A nanobody meets the helical face of a lipase helper protein

A tryptophan, the only one in the sequence, marks this site on the lipase helper protein of Limnohabitans sp. 2KL-1. Around it, a largely helical surface mixes acidic and basic side chains with patches of leucine and valine.

The target sequence, possibly a single domain of the protein, is: MSALQANLPAQVKAELDAPRQVLLLQHKVEQLREQGASDDEIYRLRAQTVNPEAAARLAELDREEAAWKNRIAQYQVARQQILQSGDSAAQQQAALQQLQMRQFSAQERPRLTAYEGP

The binder is a nanobody of 118 residues, which starts as: EVQLQASGGGLVQPGGSLRLSCAASGILLFFLLLSWYRQAPGKQREVVATIDRRGKTKYQDSVEGRFTISRDMAKNTVYLQMNSLKPEDTAVYFCNASRSPTGSEDYWGQGTQVTVSS

Structure prediction before any mutation:
């Protein structure tokens, strides 16, 4: 810790240190997953490094991210099938709108444009 | 109280550049999915760029290669560097921070107007 950081109030110093600690933990988690670590091993590392409540929240985020990735992959496949149809551009746009309304909520739909590239 | 303060909009000629900033208080951004959205007149709000808690970025196809989302954890701020601006980029731009990839439990900044015209 630099001499400048050592003179900061504890609350400010904790805020500066927390993002770095989380990034280091995330790097370690990625290494363990490449080595085949189980979800239980990842949970224990996170719980020991931070605390059990943060470990539970991070595990929930991992599951939410995996589920979202799968829903996006399904959307991308269905979208390509519509775009590769022999239908008119107007028919394709109507089908895409129906796909989006069927598979995603109103809150989720504005995020889809980040996943519509090649 | 959580607040997101967006700034950096303005009037620019086609081909020009702008850098949007969104500073957060009351919450640390490093655990969150960070996004920039835009809304053009008469159109629905749509995401243009995201950066997740691992630092992975995603872009709307129309802005990829021209826009760059980034974050500065020490300043608790997310940025959008917009280069090679086109008239179709004209919109109100909003920053968003979300605890979930689906957009639940999120926070919004005030919009900042970007206008690209000669």
């Amino acid at each position: 810790m630099s001499a400048l950081q050592a003179n900061l109030p504890a609350q400010v110093k904790a805020e500066l240190d927390a993002p770095r600690q989380v990034l280091l933990l995330q790097h370690k988690v990625e290494q363990l997953r490449e080595q085949g670590a189980s979800d239980d091993e990842i949970y224990r590392l996170r719980a020991q490094t931070v605390n059990p409540e943060a470990a539970a929240r991070l595990a929930e985020l991992d599951r939410e991210e995996a589920a979202w990735k799968n829903r996006i992959a399904q959307y991308q496949v269905a979208r390509q099938q519509i775009l590769q149809s022999g239908d008119s551009a107007a028919q394709q746009q109507a089908a895409l709108q129906q796909l989006q309304m069927r598979q995603f909520s109103a809150q989720e739909r504005p995020r889809l444009t980040a996943y519509e590239g090649p | 109280e959580v607040q997101l303060q967006a700034s950096g909009g303005g009037l620019v000629q086609p081909g020009g550049s702008l850098r949007l900033s969104c500073a957060a208080s009351g919450i640390l951004l490093f655990f969150l999915l960070l996004s920039w959205y835009r809304q053009a007149p008469g159109k629905q709000r749509e995401v243009v760029a995201t950066i997740d808690r691992r630092g992975k970025t995603k872009y709307q196809d129309s802005v990829e290669g021209r826009f760059t989302i980034s974050r500065d954890m020490a300043k608790n701020t997310v940025y959008l560097q917009m280069n090679s601006l086109k008239p179709e980029d004209t919109a109100v731009y909003f920053c968003n921070a979300s605890r979930s990839p689906t957009g639940s439990e999120d926070y919004w900044g005030q919009g900042t107007q970007v206008t690209v015209s000669s």

Numbering runs sequentially along each chain and follows no antibody scheme. Every structure here is a prediction, and every outcome is computed from such structures, not measured. Each mutant carries one or two swaps in the nanobody and is compared with the working design, the best so far.

The first mutant changes Asn96 to Phe in CDR3, and the modelled interaction gets much weaker. Asn96 hydrogen-bonds to the target's Arg111, whereas the mutant cannot be placed reliably on the target. A phenyl ring cannot accept that bond and probably crowds a spot suited to a small polar group.

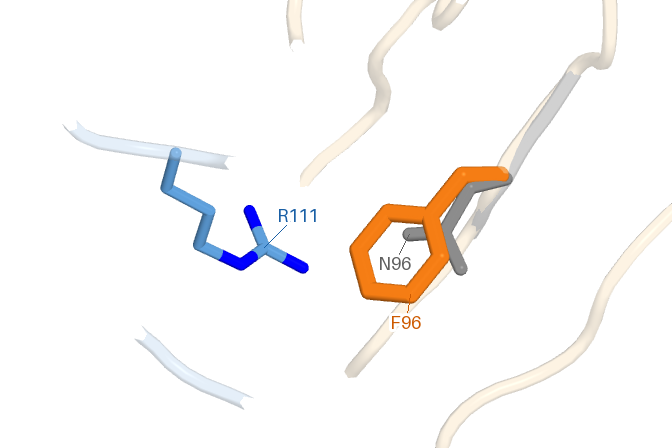
Asn96 to Phe, laid onto the earlier pose beside Arg111, with the old side chain gray, the new one orange and target residues blue. Dashes in these pictures mark polar contacts in a single prediction; the text follows the consensus of the predictions, so the two can differ.

Pairing Phe30 to Leu in CDR1 with Ser104 to Arg in CDR3 leaves the modelled interaction about the same. Leu30 gives up the ring's contact with the target's Ala18 and Val22, while Arg104 forms a salt bridge with its Glu64. Losses and gains may cancel, or neither may matter much. Neither swap is kept.

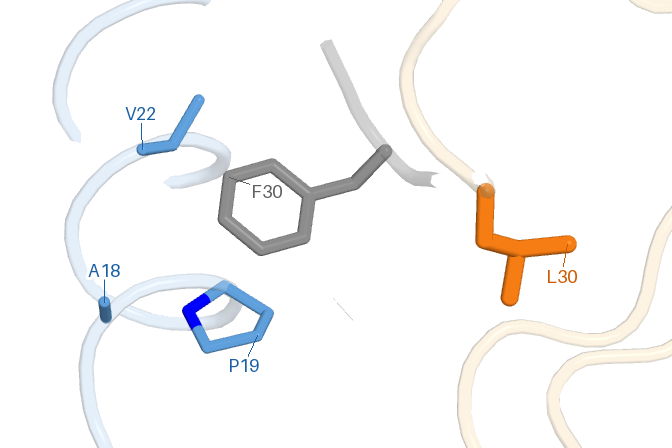
Phe30 to Leu, with the target's Ala18, Pro19 and Val22.

Arg99 to Gln, in CDR3, makes no appreciable difference to the modelled interaction. A backbone hydrogen bond with the target's Arg57 gives way to a glancing contact with its Leu61. The positive charge seems dispensable here, but the working design stays as it is.

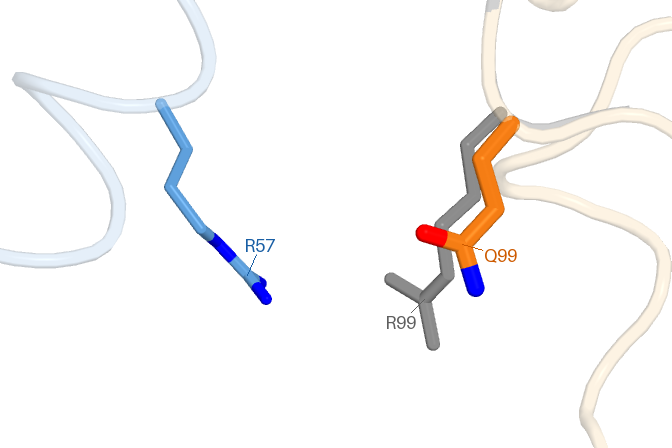
Arg99 to Gln, with the target's Arg57.

With Thr102 to Tyr, the modelled interaction weakens sharply. This CDR3 threonine rests against the target's Trp68 and Glu108. Aromatic rings often stack well with tryptophan, yet the mutant finds no dependable placement, which suggests that the loop cannot accommodate so much bulk.

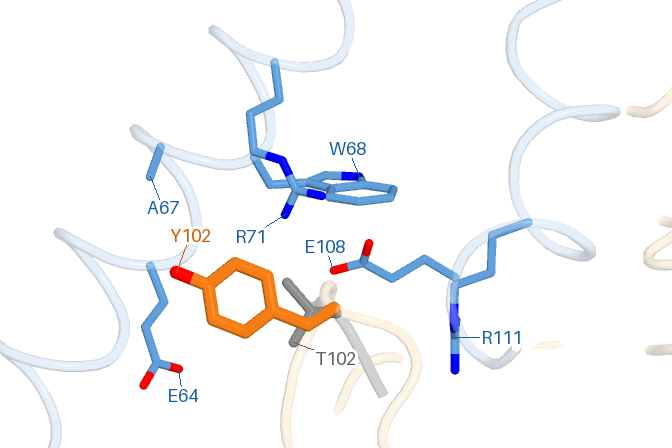
Thr102 to Tyr, among target residues including Trp68, Glu108 and Arg111.

Another mutant combines Phe31 to Ile in CDR1 with Lys58 to Tyr in CDR2, and the modelled interaction gets stronger. Phe31 lies against the target's Val22 and Leu58, while Ile31 only grazes its Leu58 and Leu61. Tyr58 keeps the lysine's contact with the target's Tyr115 and adds Ala114, plausibly because a flat ring covers that patch better. Elsewhere, the binder's Asp52 gains a salt bridge to Lys69, and its Tyr37 loses a hydrogen bond to Arg111. The credit cannot be divided, and both swaps enter the working design.

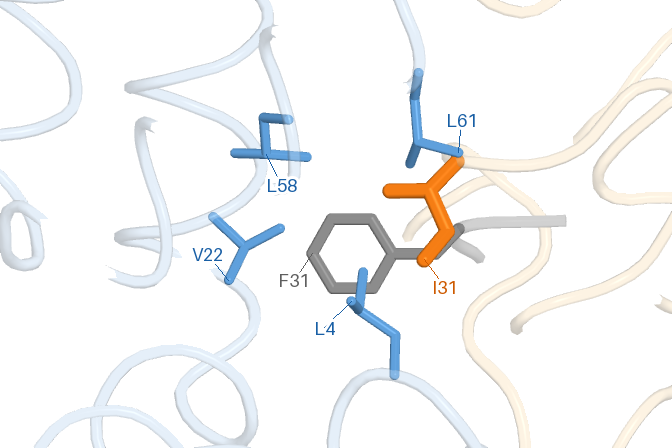
Phe31 to Ile, with the target's Val22, Leu58 and Leu61.

Changing Leu28 to Ile in CDR1 leaves the modelled interaction essentially level. The isoleucine reaches the target's Val22, where the leucine has no lasting contact, but the binder's Arg53 loses a backbone hydrogen bond with Gln26. The swap is not adopted.

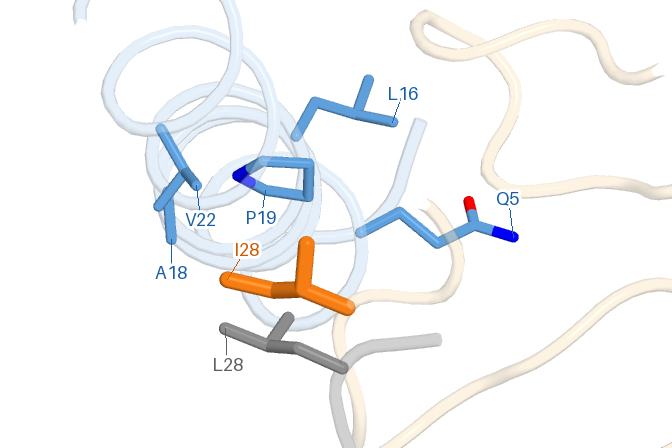
Leu28 to Ile, with the target's Ala18, Pro19 and Val22.

When Leu32 to Phe in CDR1 accompanies Arg99 to Gln, the modelled interaction strengthens. Gln99 settles against the target's Leu61, which the arginine merely brushes, and the binder's Arg54 gains a salt bridge with Glu30. Neither side chain at position 32 touches the target steadily, so any effect there is presumably indirect, perhaps through loop shape. Since Gln99 alone is neutral in the starting design, the gain may depend on its surroundings. Both swaps are carried forward.

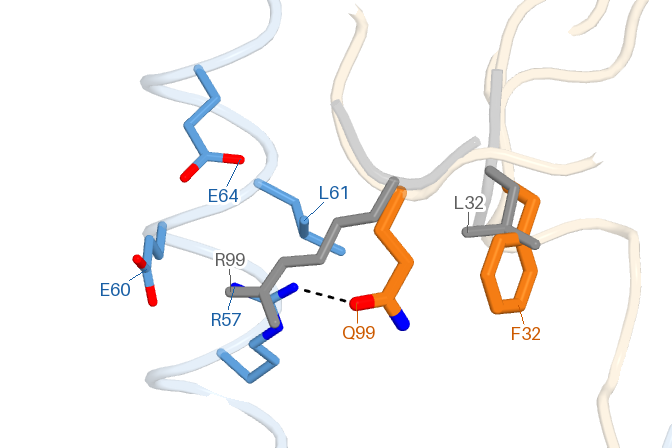
Arg99 to Gln and Leu32 to Phe, with the target's Arg57, Glu60, Leu61 and Glu64.

Arg54 to Asn in CDR2, together with Gln99 to Trp, weakens the modelled interaction. Neutral Asn54 cannot keep the salt bridge to the target's Glu30, and Trp99 finds no partner beyond the Leu61 that glutamine already touches. The bridge from the binder's Asp52 to Lys69 also disappears. Lost charge pairing is a plausible cause, though neither swap is tested alone.

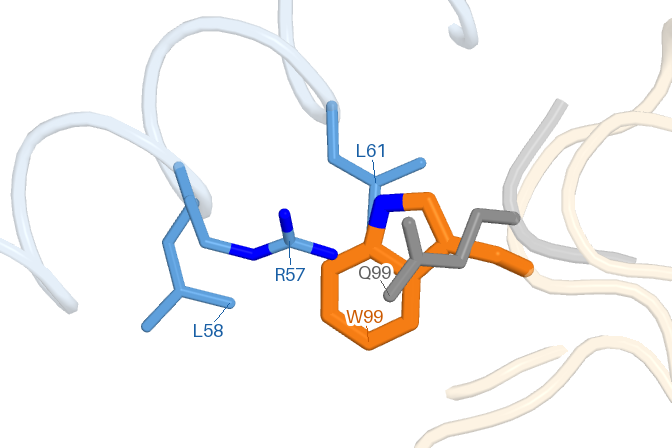
Gln99 to Trp, with the target's Arg57, Leu58 and Leu61.

The mutant with Tyr59 to Arg in CDR2 and Pro101 to Ser in CDR3 also has a weaker modelled interaction. Arg59 gains a main-chain hydrogen bond with the target's Ala114, but Ser101 only skims Trp68, against which the proline sits firmly. The nanobody shifts, and its Ser35 and Asn96 lose their hydrogen bonds to Arg111. Proline may both brace the loop and complement the indole ring, although either swap could cause the shift.

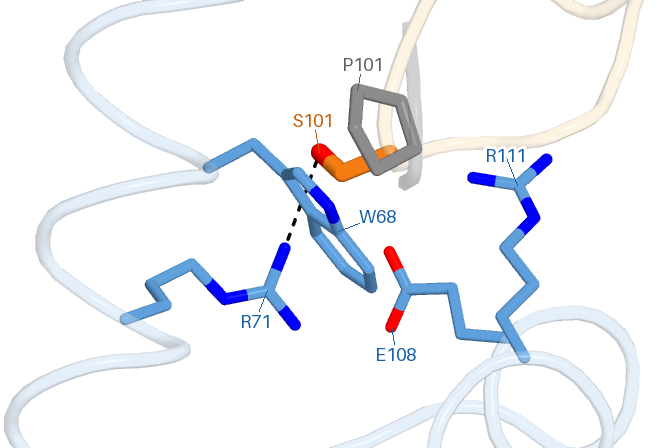
Pro101 to Ser, with the target's Trp68, Arg71, Glu108 and Arg111.

Phe30 to Tyr has no clear effect on the modelled interaction. The ring stays on the target's Val22 but leaves Pro19, and the added hydroxyl finds no hydrogen-bond partner. Phenylalanine is retained.

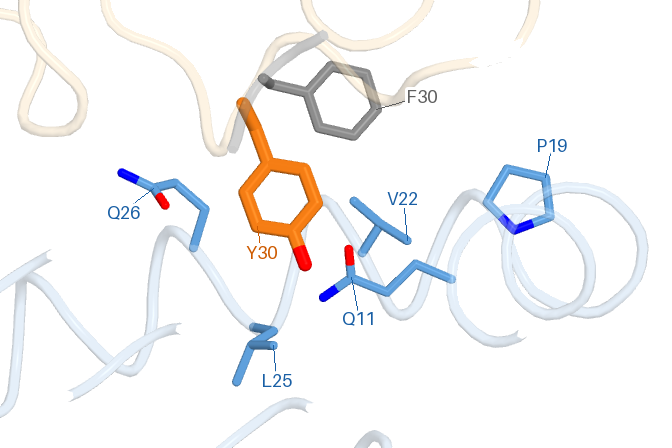
Phe30 to Tyr, with the target's Pro19, Val22 and Gln26.

With Phe30 to Leu on its own, the modelled interaction gets stronger. Contact moves from the target's Pro19 and Val22 to Val22 and Leu23, where a branched aliphatic side chain may nestle better than a ring. The same swap makes no steady contact in the earlier double mutant, so its benefit appears to depend on the rest of the binder. Leu30 joins the working design.

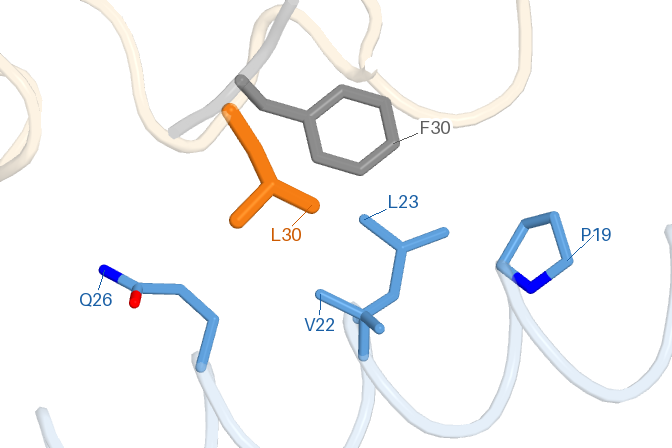
Phe30 to Leu, with the target's Pro19, Val22, Leu23 and Gln26.

Swapping both Arg53 to Met and Tyr58 to Met in CDR2 makes the modelled interaction far weaker. Arg53 forms salt bridges with the target's Asp62 and Glu65, and both lies along Leu61 and hydrogen-bonds to its backbone. Tyr58 covers the target's Ala114 and Tyr115. Methionine offers neither charge nor a ring, and the prediction yields no trustworthy complex, so the two losses cannot be weighed separately.

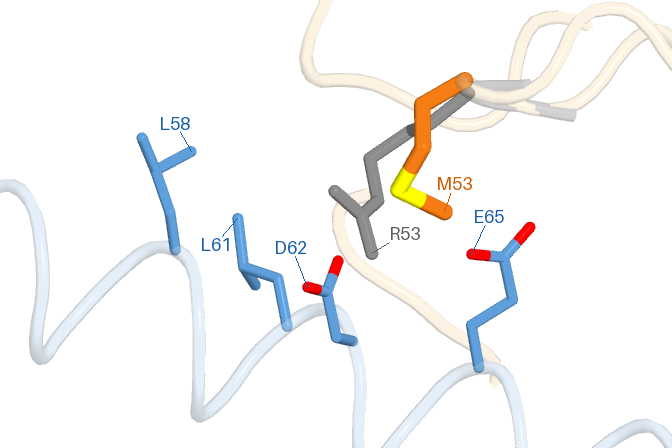
Arg53 to Met, laid onto the earlier pose, with the target's Leu58, Leu61, Asp62 and Glu65.

Leu28 to Ile plus Ser104 to Arg leaves the modelled interaction much as it is. Either side chain at position 28 now touches the target's Val22, and Arg104 again pairs with its Glu64 without evident profit. The pair is set aside.

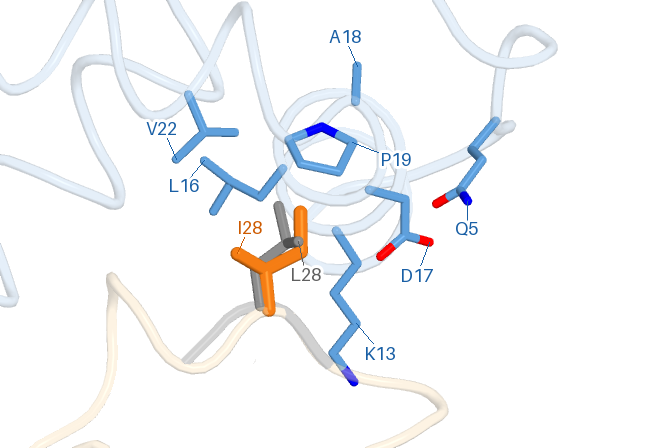
Leu28 to Ile, with target residues including Ala18, Pro19 and Val22.

For Leu28 to Asp with Pro101 to Leu, the modelled interaction is much weaker. Asp28 abandons the target's Val22, as might be expected of a charge beside a nonpolar patch. Leu101 touches the target's Glu65 as well as Trp68, but lacks proline's rigidity. The binder's Ser35 also loses its bond to Arg111, and its Asp52 the bridge to Lys69. Either swap may be responsible.

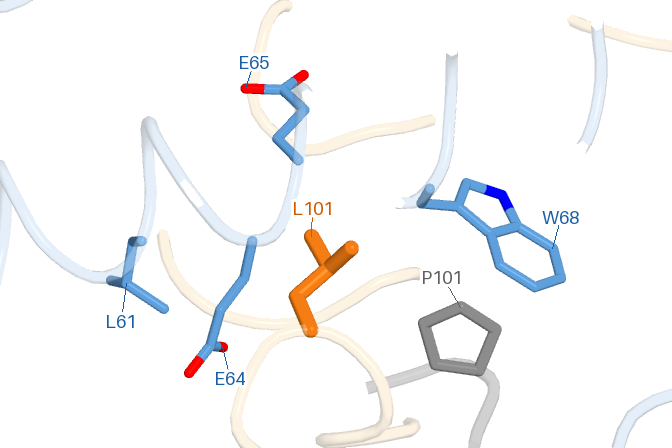
Pro101 to Leu, with the old binder laid onto the new pose beside the target's Leu61, Glu64, Glu65 and Trp68.

Ile27 to Leu in CDR1, combined with Ser104 to Lys, brings no real change in the modelled interaction. Neither position holds a steady contact with the target before or after, which probably explains the indifference. Neither swap is taken up.

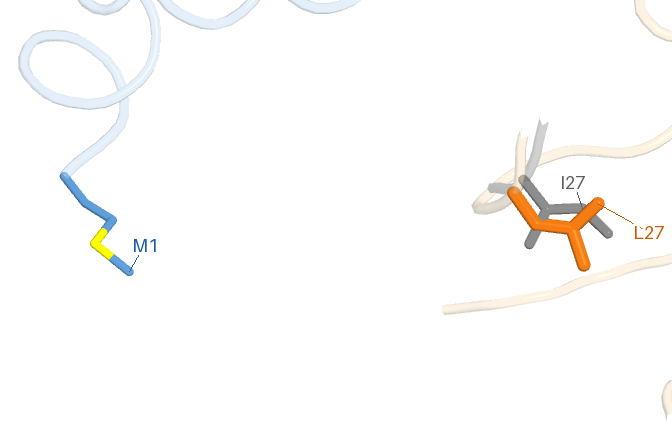
Ile27 to Leu, with the target's Met1.

Under Arg53 to Thr and Thr102 to Ile, the modelled interaction becomes far weaker. Thr53 hydrogen-bonds to the target's Glu65, but is short and uncharged, so the salt bridges and the Leu61 contact vanish. Ile102 leans on the target's Glu108, while the binder's Ser35 and Asn96 lose hold of Arg111. Both mutants lacking Arg53 fare badly, which points to that arginine, though each carries a second swap.

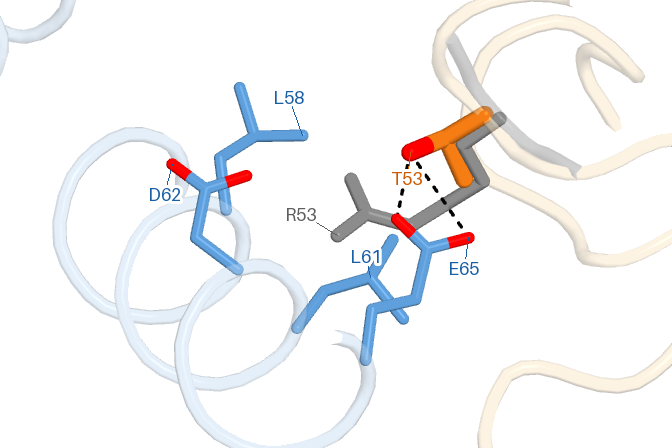
Arg53 to Thr, with the target's Leu58, Leu61, Asp62 and Glu65.

Leu28 to Ile, alone in the current working design, leaves the modelled interaction about unchanged. It adds the target's Ala18 to the Val22 contact, while the binder's Arg53 again loses its backbone bond with Gln26. The two isomers look interchangeable, and leucine stays.

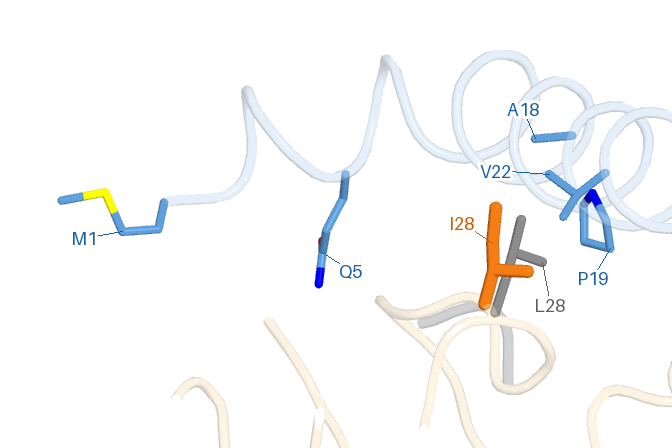
Leu28 to Ile, with target residues including Ala18, Pro19 and Val22.

With Ser104 to Arg by itself, the modelled interaction holds steady. Where serine has no regular partner, arginine bridges to the target's Glu60 and Glu64, but also approaches its Arg57. Repulsion and the cost of shedding water may offset the attraction, and the swap is not kept.

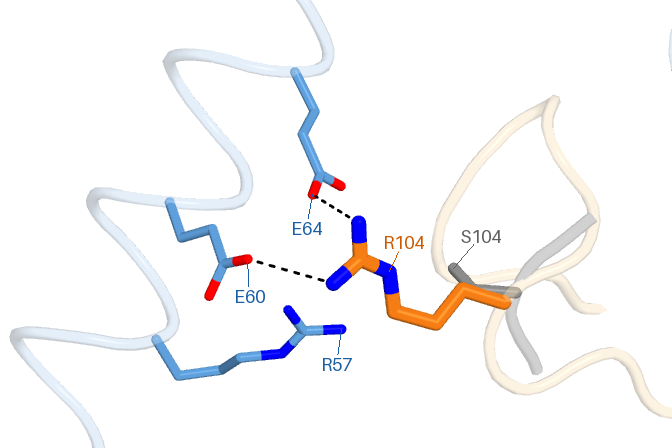
Ser104 to Arg, with the target's Arg57, Glu60 and Glu64.

Reverting Gln99 to Arg makes the modelled interaction weaker. The arginine keeps the contact with the target's Leu61 and gains a salt bridge to Glu64, but forfeits glutamine's hydrogen bond to Arg57. In this setting, unlike the starting one, a neutral amide seems the better neighbour for that positive residue.

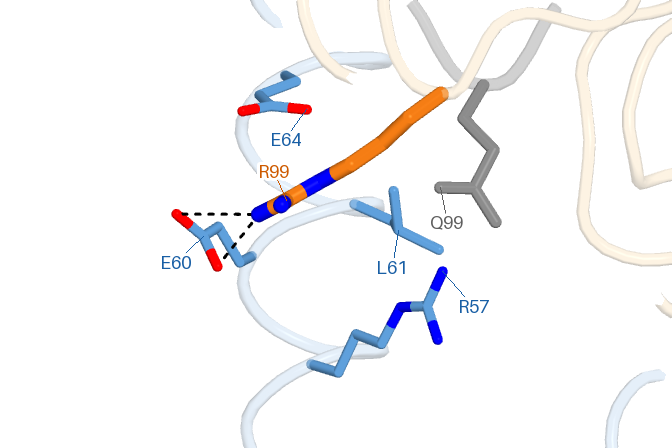
Gln99 to Arg, with the target's Arg57, Glu60, Leu61 and Glu64.

The best design overall therefore carries Phe30 to Leu, Phe31 to Ile, Leu32 to Phe, Lys58 to Tyr and Arg99 to Gln. Its modelled interaction is much stronger than that of the starting nanobody, and its interface is predicted with confidence.

Its sequence is: EVQLQASGGGLVQPGGSLRLSCAASGILLLIFLLSWYRQAPGKQREVVATIDRRGKTYYQDSVEGRFTISRDMAKNTVYLQMNSLKPEDTAVYFCNASQSPTGSEDYWGQGTQVTVSS

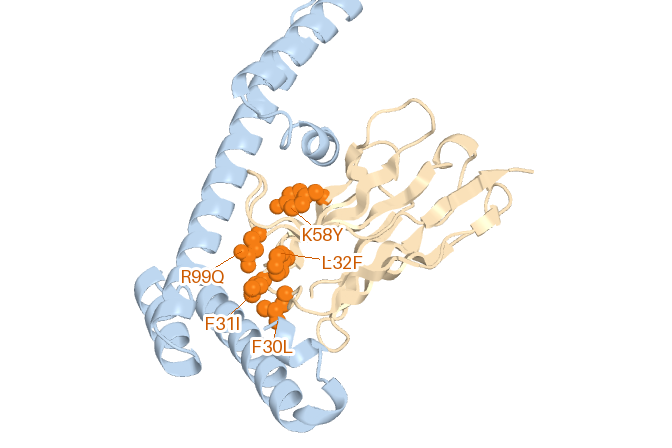
The final complex, with the target pale blue, the binder pale orange and the side chains that differ from the start as orange spheres.

On the nonpolar parts of this target, the predictions favor aliphatic side chains at binder positions 28, 30 and 31, facing Val22, Leu23 and Leu58, and a tyrosine at 58 over Ala114 and Tyr115. The binder's Pro101 suits Trp68, and its framework Val47 lies against Pro110, Arg111 and Ala114, although that valine is never varied. Phe32 accompanies a gain without an evident contact.

On the polar parts, they favor a long cation at binder position 53 for Asp62 and Glu65, with Arg54 facing the target's Glu30 and Asp52 facing its Lys69. The target's own arginines appear well served by neutral hydrogen-bonding partners: Ser35 and Asn96 for Arg111, and Gln99 for Arg57.

The predictions argue most directly against aromatic bulk at binder positions 96 and 102, and against arginine at 99 in the final setting. On the evidence of paired swaps, they also discourage removing Arg53, Arg54 or Pro101, or putting an acid at 28. Added positive charge at 104 brings no predicted benefit, even when it forms salt bridges.